# Side-chain swaps in a minibinder against MraZ

A phenylalanine on one of the target's strands offers its ring to both a strand and a helix of the binder. The target is the division/cell wall cluster transcriptional repressor MraZ from Sphingomonadales, possibly a single domain of it, and the binder has 66 residues.

Target sequence: MLERRSDGRAVLFAPHETDPCVSAFDRLHASLLHADTERRRIADEQAGVAAAAHHARTRRLFGLGEEAEFDGRGRLMLPPMARRRSGITSQALFVGAGGSFEVWSPEAALASEDAALRDLAAFHLDTHSA

Starting binder: ERRLYLRVSRRERERARRELERHGRPSAVLADAAPDPDDFPPDEDDGGLSAEEVFELLLRALAAAR

Backbone model:
């Protein structure tokens, strides 16, 4: 019930730390990420890690994040930062990432160092002939 | 500022649903992108799926992948 509320249709985008894609998730997962980020901050302080790393992570996940909603016809506006980060022009590949998903351009996915991602992209592009 | 819209076709949504039901976790979903949402090719049957239903399908289809 709570997971299917109309206010929960939002897709939140954050730039991926290293890969040329964006992370995408719902508001519930965003709350879990916030809690995890705070737990990591505490651990970093206990280990003497500089606060700058925490601030960069927080900016990436929460300060630079963008939001959009799917409509009833499966259309979603790709926000400007997500568009620039991903390099998407004509197609987007949504790839599962354990409680969230990643949004890739097919070209970037086909060039990935991850052989599983390359195979996945090739498979879906071959079956999407329209 | 150029905008892009993503559309997951009816066919692709149905494929993802079948993969979820048959295998428990589809691994990827492909979407088309266009600067004008009216430029997307027609779907055969929109089926009246709500945005919530599309979103839930994508979350179930993708969140199970690990």

That phenylalanine is Phe94. The binder's two strands pair with the target's backbone, while its second helix lies across target Phe70, Phe94 and Phe101. All structures and outcomes here are computed, and no experiment backs them. Each step is compared with the parent sequence, the best design so far, and its swaps are dropped unless the answer says otherwise.

## Step 1: S27L and F55M

Q: Do S27L and F55M weaken the interaction with the target?

A: No, the predicted interaction is essentially unaffected. Binder loop position 27 only grazes the target as either serine or leucine. In the second helix, Phe55 rests on target Arg9, Val11, Asp26 and Phe70, whereas Met55 keeps only Phe70. Binder Leu59 gains contact with target Phe70 and Phe94, perhaps compensating.

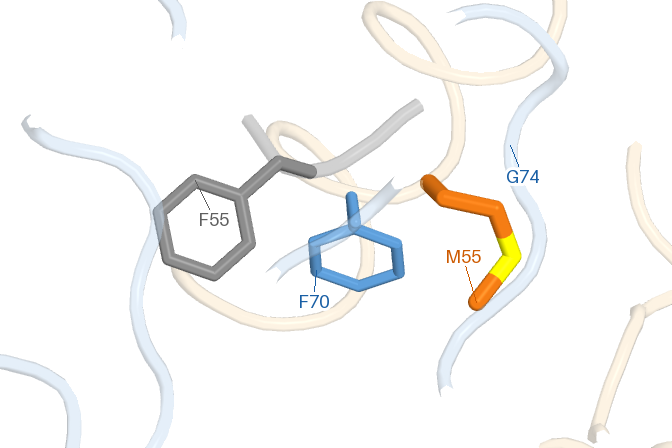
F55M near target Phe70 and Gly74, with the old binder laid onto the new pose; in close-ups the old side chain is gray, the new one orange and target residues blue. Only one of the repeated predictions is pictured each time, with dashes for its possible hydrogen bonds; the text goes by what most predictions agree on, which may be fewer bonds.

## Step 2: A33I and R66K

Q: Do A33I and R66K improve or worsen binding?

A: They are predicted to worsen it. On the binder's second strand, Ile33 keeps alanine's backbone hydrogen bond to target Ser90 and also reaches Ile88, Gln91 and Ala92. However, binder Leu4 and Leu6 lose packing in that region, so the branched side chain may be displacing its neighbours. Position 66 makes no lasting contact either way.

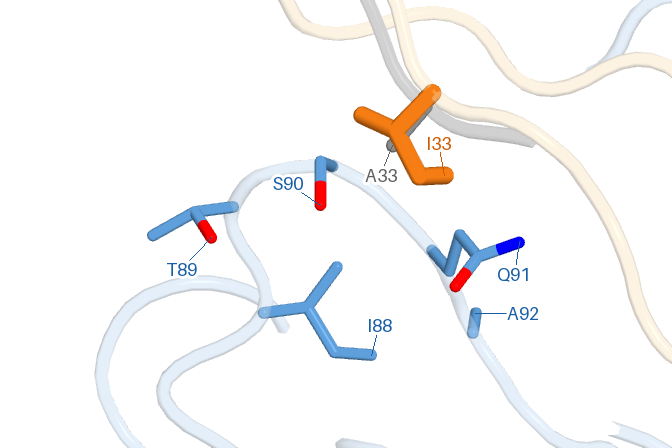
A33I with target Ile88, Thr89, Ser90, Gln91 and Ala92.

## Step 3: A61L and L62M

Q: Would A61L and L62M be worth keeping?

A: Yes, predicted binding improves, and both enter the parent sequence. In the binder's second helix, Leu61 reaches target Phe94 and Gly96, which Leu62 used to cover and Ala61 did not. Met62 settles against target Phe25, Asp26, His29 and Gly99 through Phe101, with a backbone hydrogen bond to Gly99. Together they seem to bury more surface, though neither can be credited alone.

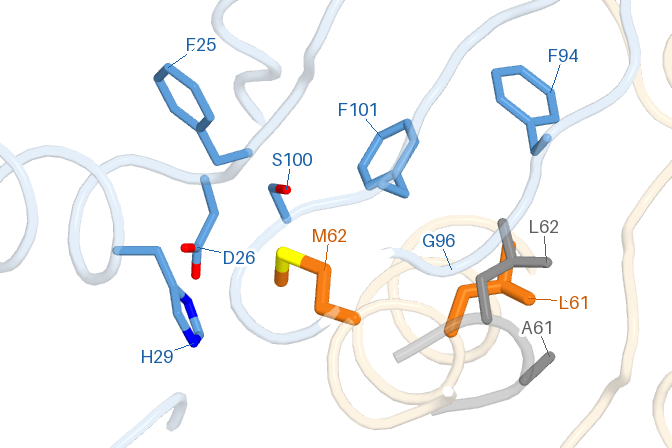
A61L and L62M with target Phe25, Asp26, His29, Phe94, Gly96, Ser100 and Phe101, the old binder laid onto the new pose.

## Step 4: E52Y and M62F

Q: In short, what is the expected effect of E52Y and M62F?

A: They are expected to diminish binding greatly. In the second helix, Tyr52 still touches target Arg9 but cannot form glutamate's salt bridge. Phe62 retains only target Gly99 and Ser100 and loses the backbone hydrogen bond. A rigid ring may fit poorly where flexible methionine lay.

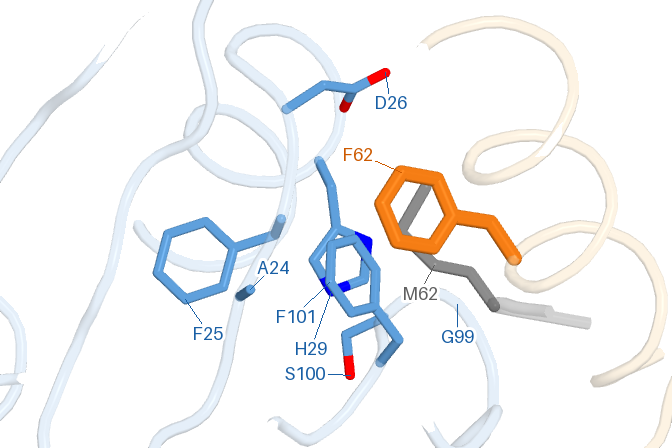
M62F with target Ala24, Phe25, Asp26, His29, Gly99, Ser100 and Phe101.

## Step 5: A31M and L61Q

Q: How would a binder carrying A31M and L61Q fare?

A: It is predicted to fare worse than the parent sequence. On the second strand, Met31 simply repeats alanine's backbone bond to target Ala92 and contact with Phe94. Gln61 leaves target Phe94 and Gly96 and merely brushes Gly98, plausibly because a polar amide suits that nonpolar surface poorly.

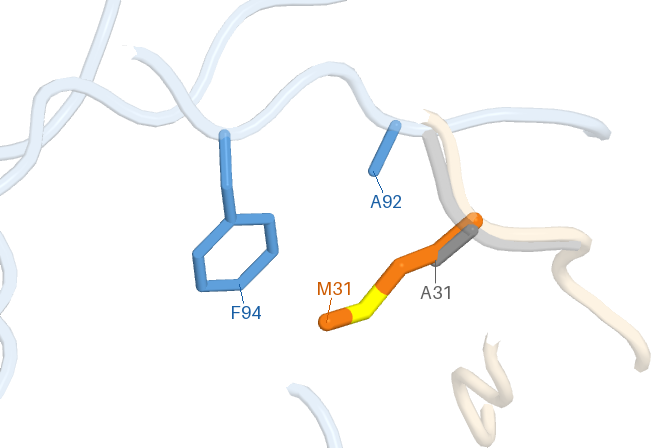
A31M with target Ala92 and Phe94.

## Step 6: G47N and L59R

Q: With G47N and L59R, does binding drop?

A: No, predicted binding holds steady. Binder loop position 47 stays clear of the target. In the second helix, Arg59 gives up leucine's packing on target Asp26 and forms no salt bridge with it, despite their opposite charges. A new salt bridge from binder Asp38 to target Arg75 may offset the loss.

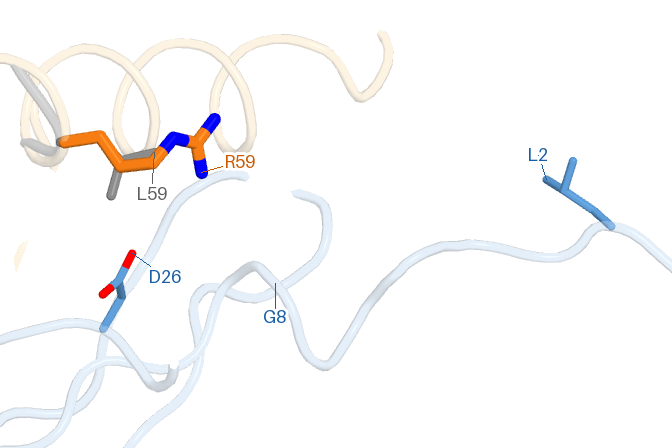
L59R with target Leu2, Gly8 and Asp26.

## Step 7: A51Q and V54Y

Q: Do A51Q and V54Y weaken the interaction?

A: Yes, the modelled interaction weakens sharply. Early in the second helix, Ala51 sits against target Arg9 and Val54 against Phe70. Gln51 only skims target Gly74, and Tyr54 finds no stable partner. This face of the helix probably lies too close to the target for such large side chains.

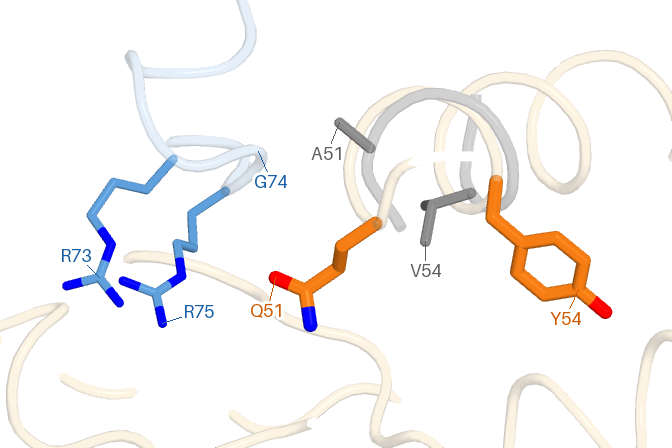
A51Q and V54Y with target Arg73, Gly74 and Arg75, the old binder laid onto the new pose.

## Step 8: S27K and L61A

Q: Is binding better or worse with S27K and L61A?

A: It is predicted to be worse. Binder position 27 trades serine's hydrogen bond to target His124 for a backbone bond to Gly96. Ala61 appears too short to reach target Phe94 and Gly96, and binder Val29 also loses its packing on Phe94.

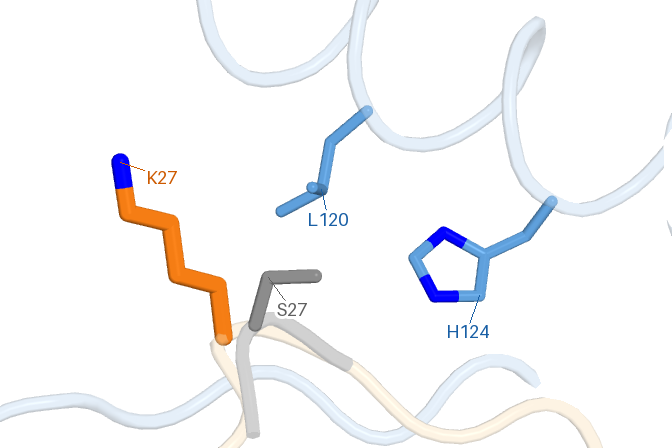
S27K with target Leu120 and His124.

## Step 9: E1D and L61M

Q: Are E1D and L61M worth adopting?

A: No, predicted binding declines. At the binder's N-terminus, Asp1 preserves the salt bridge to target Arg83. Met61 keeps leucine's partners and adds target Val95 and Phe101, so the swapped residues' contacts do not explain the decline. Elsewhere, binder Ser27, Val29 and Leu30 lose contacts with target His124, Phe94 and Leu125, respectively.

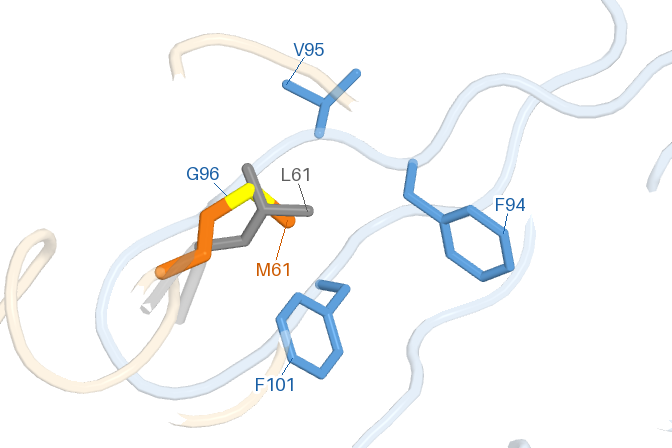
L61M with target Phe94, Val95, Gly96 and Phe101.

## Step 10: A31Y and E56I

Q: What effect should we expect from A31Y and E56I?

A: They are expected to diminish binding. Tyr31 has the same target partners as alanine, Ala92 and Phe94, while helix position 56 has none before or after. Binder Val29 loses its packing on target Phe94, hinting that the added ring crowds this spot.

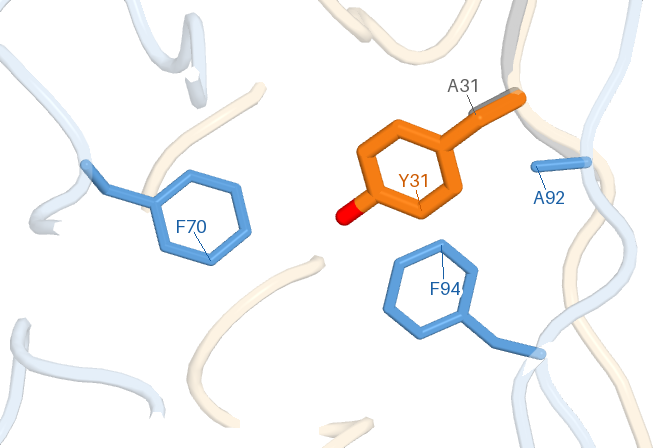
A31Y with target Phe70, Ala92 and Phe94.

## Step 11: E1F and E52N

Q: How would E1F and E52N compare with the parent sequence?

A: They are predicted to be on par with it. Phe1 gives up the salt bridge to target Arg83 and hardly touches it. Asn52 replaces the salt bridge to target Arg9 with a hydrogen bond. Neither charge pair seems essential, perhaps because water competes for such interactions.

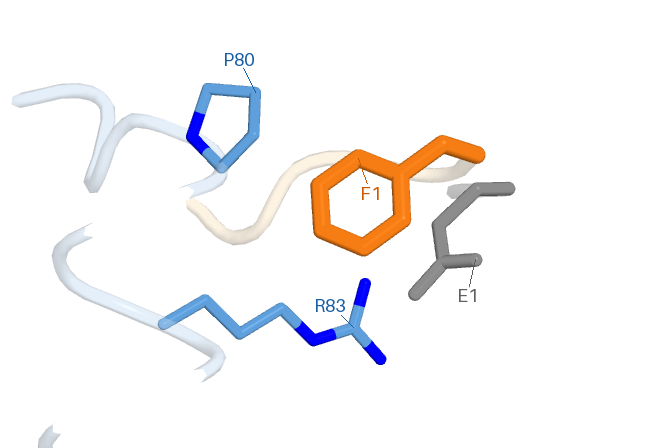
E1F with target Pro80 and Arg83.

## Step 12: L4Q and R15L

Q: Does binding drop with L4Q and R15L?

A: Yes, predicted binding drops steeply. Just before the first strand, Gln4 keeps the backbone bond to target Leu78 and adds a bond to the Thr89 backbone, but loses leucine's contact with Ile88. Position 15, in the first helix, only grazes the target around His124 either way. Placing an amide among nonpolar side chains may be the cost, though R15L could contribute.

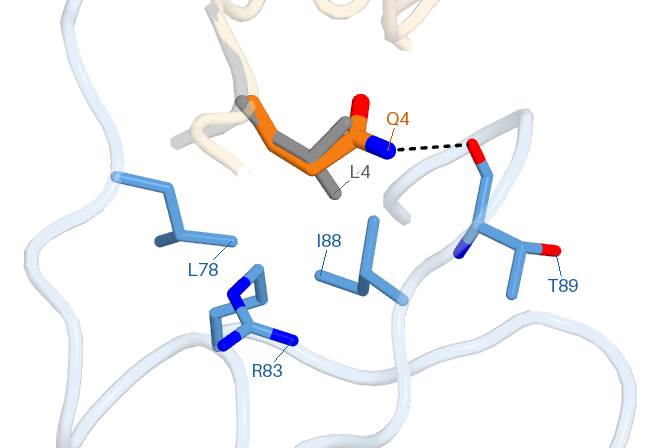
L4Q with target Leu78, Arg83, Ile88 and Thr89.

## Step 13: R11V and A64L

Q: Do R11V and A64L loosen the interaction?

A: No, the computed interaction barely changes. Val11, in the first helix, loses arginine's glancing contact with target Thr127 and Ala130. Leu64, in the binder's tail, loses alanine's backbone bonds to target Ala97 and Gly98. These contacts at the rim apparently contribute little.

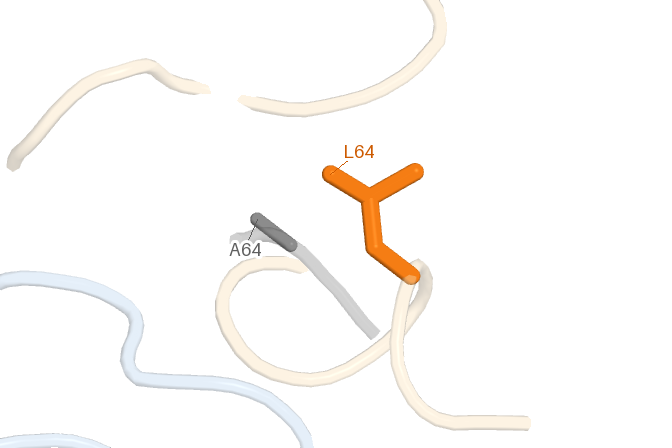
A64L, with the old binder laid onto the new pose and no target residue close enough to draw.

## Step 14: E1Q and M62A

Q: Do E1Q and M62A help or hurt binding?

A: Neither; the prediction looks neutral. Gln1 lets go of target Arg83. Ala62 sheds most of methionine's packing but keeps contact with target Ser100 and the backbone bond to Gly99. This suggests that backbone placement matters more here than side-chain bulk.

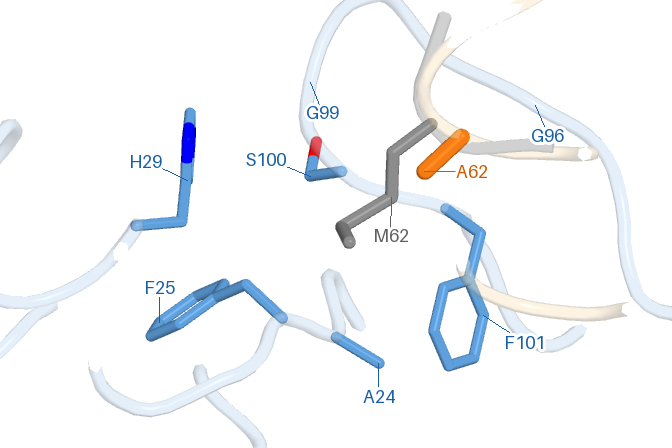
M62A with target Ala24, Phe25, His29, Gly96, Gly99, Ser100 and Phe101.

## Step 15: A28F and M62Q

Q: Would A28F and M62Q be worth carrying forward?

A: Not especially; predicted binding hardly moves. Just before the second strand, Phe28 adds target Phe123 to alanine's partners, Leu93, Leu120 and His124. Gln62 occupies much of methionine's place, hydrogen-bonds to target Asp26 and keeps the backbone bond to Gly99. That spot seems to accept a polar side chain.

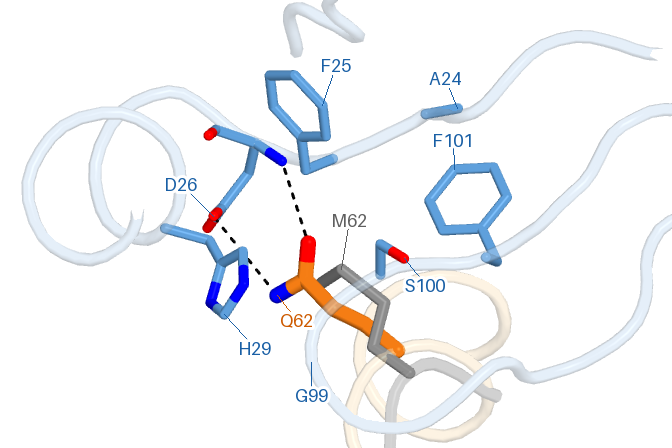
M62Q with target Ala24, Phe25, Asp26, His29, Gly99, Ser100 and Phe101.

## Step 16: A51G and F55M

Q: Briefly, what should A51G and F55M do to binding?

A: They are expected to enhance it, and both join the parent sequence. Gly51 trades contact with target Arg9 for a backbone bond to Asp71, and binder Ser50 and Val8 gain backbone bonds to target Gly72 and Gly74. Met55 keeps target Arg9 and Asp26, exchanging Phe70 for Val11. Slimmer residues may let the helix approach the target's loop more closely, although neither swap is tested alone.

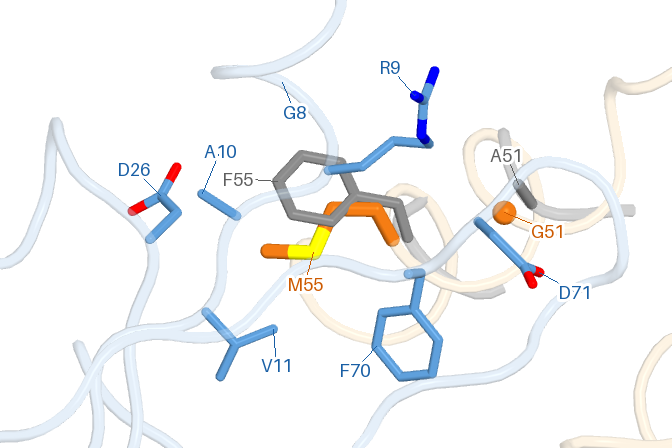
A51G and F55M with target Gly8, Arg9, Ala10, Val11, Asp26, Phe70 and Asp71.

## Step 17: M55Y and M62L

Q: How would the binder fare with M55Y and M62L?

A: It is predicted to fare far worse than the parent sequence. Tyr55 exchanges target Asp26 for Phe70, and the backbone bonds from binder Val8 and Ser50 to the target's backbone at Gly74 and Gly72 disappear, though Ser50 bonds to Gly72 another way. Leu62 keeps target Ser100 and Phe101 but loses His29 and the Gly99 bond. The helix may be unsettled at both ends.

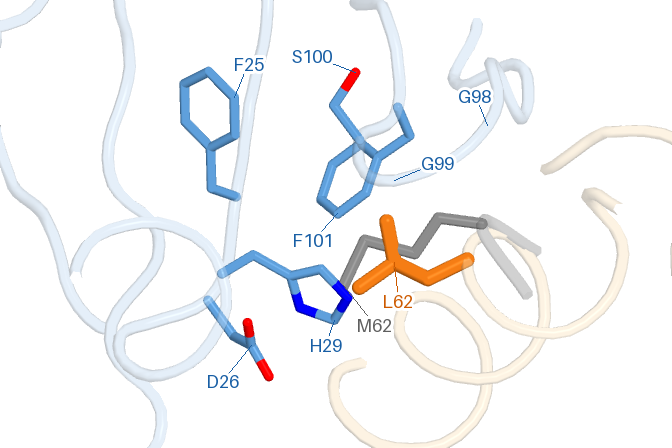
M62L with target Phe25, Asp26, His29, Gly98, Gly99, Ser100 and Phe101.

## Step 18: P37A and L61F

Q: Does binding fall with P37A and L61F?

A: Yes, predicted binding falls a long way. In the binder's long loop, Ala37 stays against target Arg75 and adds a backbone hydrogen bond to it. Phe61 loses leucine's hold on target Phe94, Val95 and Gly96, and binder Asp32 loses its bond to target His128. The ring may not fit, though removing proline could also loosen the loop.

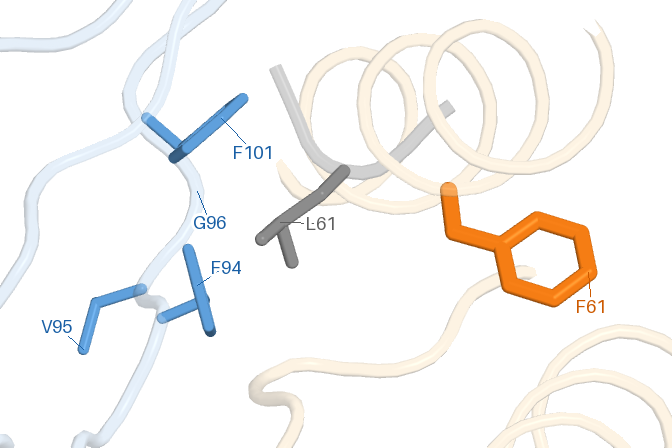
L61F with target Phe94, Val95, Gly96 and Phe101.

## The resulting design

The best design comes from step 16 and carries A51G, F55M, A61L and L62M. It is predicted to bind far better than the starting binder, with a confidently modelled interface.

Final binder: ERRLYLRVSRRERERARRELERHGRPSAVLADAAPDPDDFPPDEDDGGLSGEEVMELLLRLMAAAR

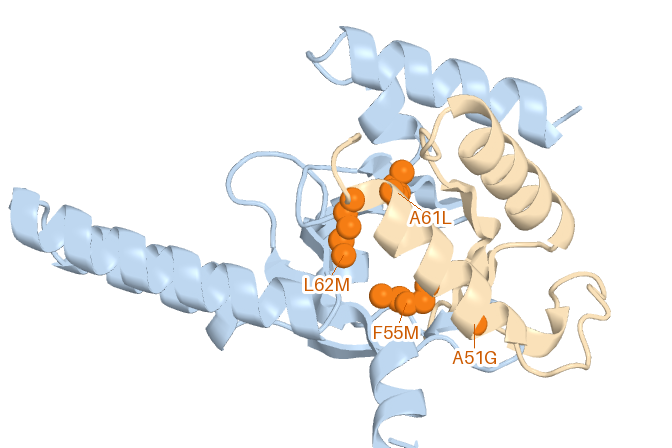
The final complex, with the target pale blue, the binder pale orange and side chains that differ from the start shown as orange spheres.

## What this target wants

The predictions favor a binder anchored by backbone pairing: binder positions 4, 6 and 8 with target Leu78, Leu76 and Gly74, and positions 29, 31 and 33 with target Phe94, Ala92 and Ser90. They favor keeping leucine at 4 and alanine at 31 and 33.

Along the binder's second helix, they favor glycine at 51 beside target Asp71, compact valine at 54 against Phe70, methionine at 55 and leucine at 61 against Phe94. Every variant replacing Leu61 does worse, although each carries a second swap. Position 62 tolerates methionine, alanine or glutamine, all of which preserve the backbone bond to target Gly99. The salt bridges from binder positions 1 and 52 look optional.

The predictions argue against bulky residues at binder positions 31, 33, 51 and 54, aromatic rings at 61 or 62, tyrosine at 55 and glutamine at 4 or 61. On this target, a well-seated backbone appears to matter more than extra side-chain contact.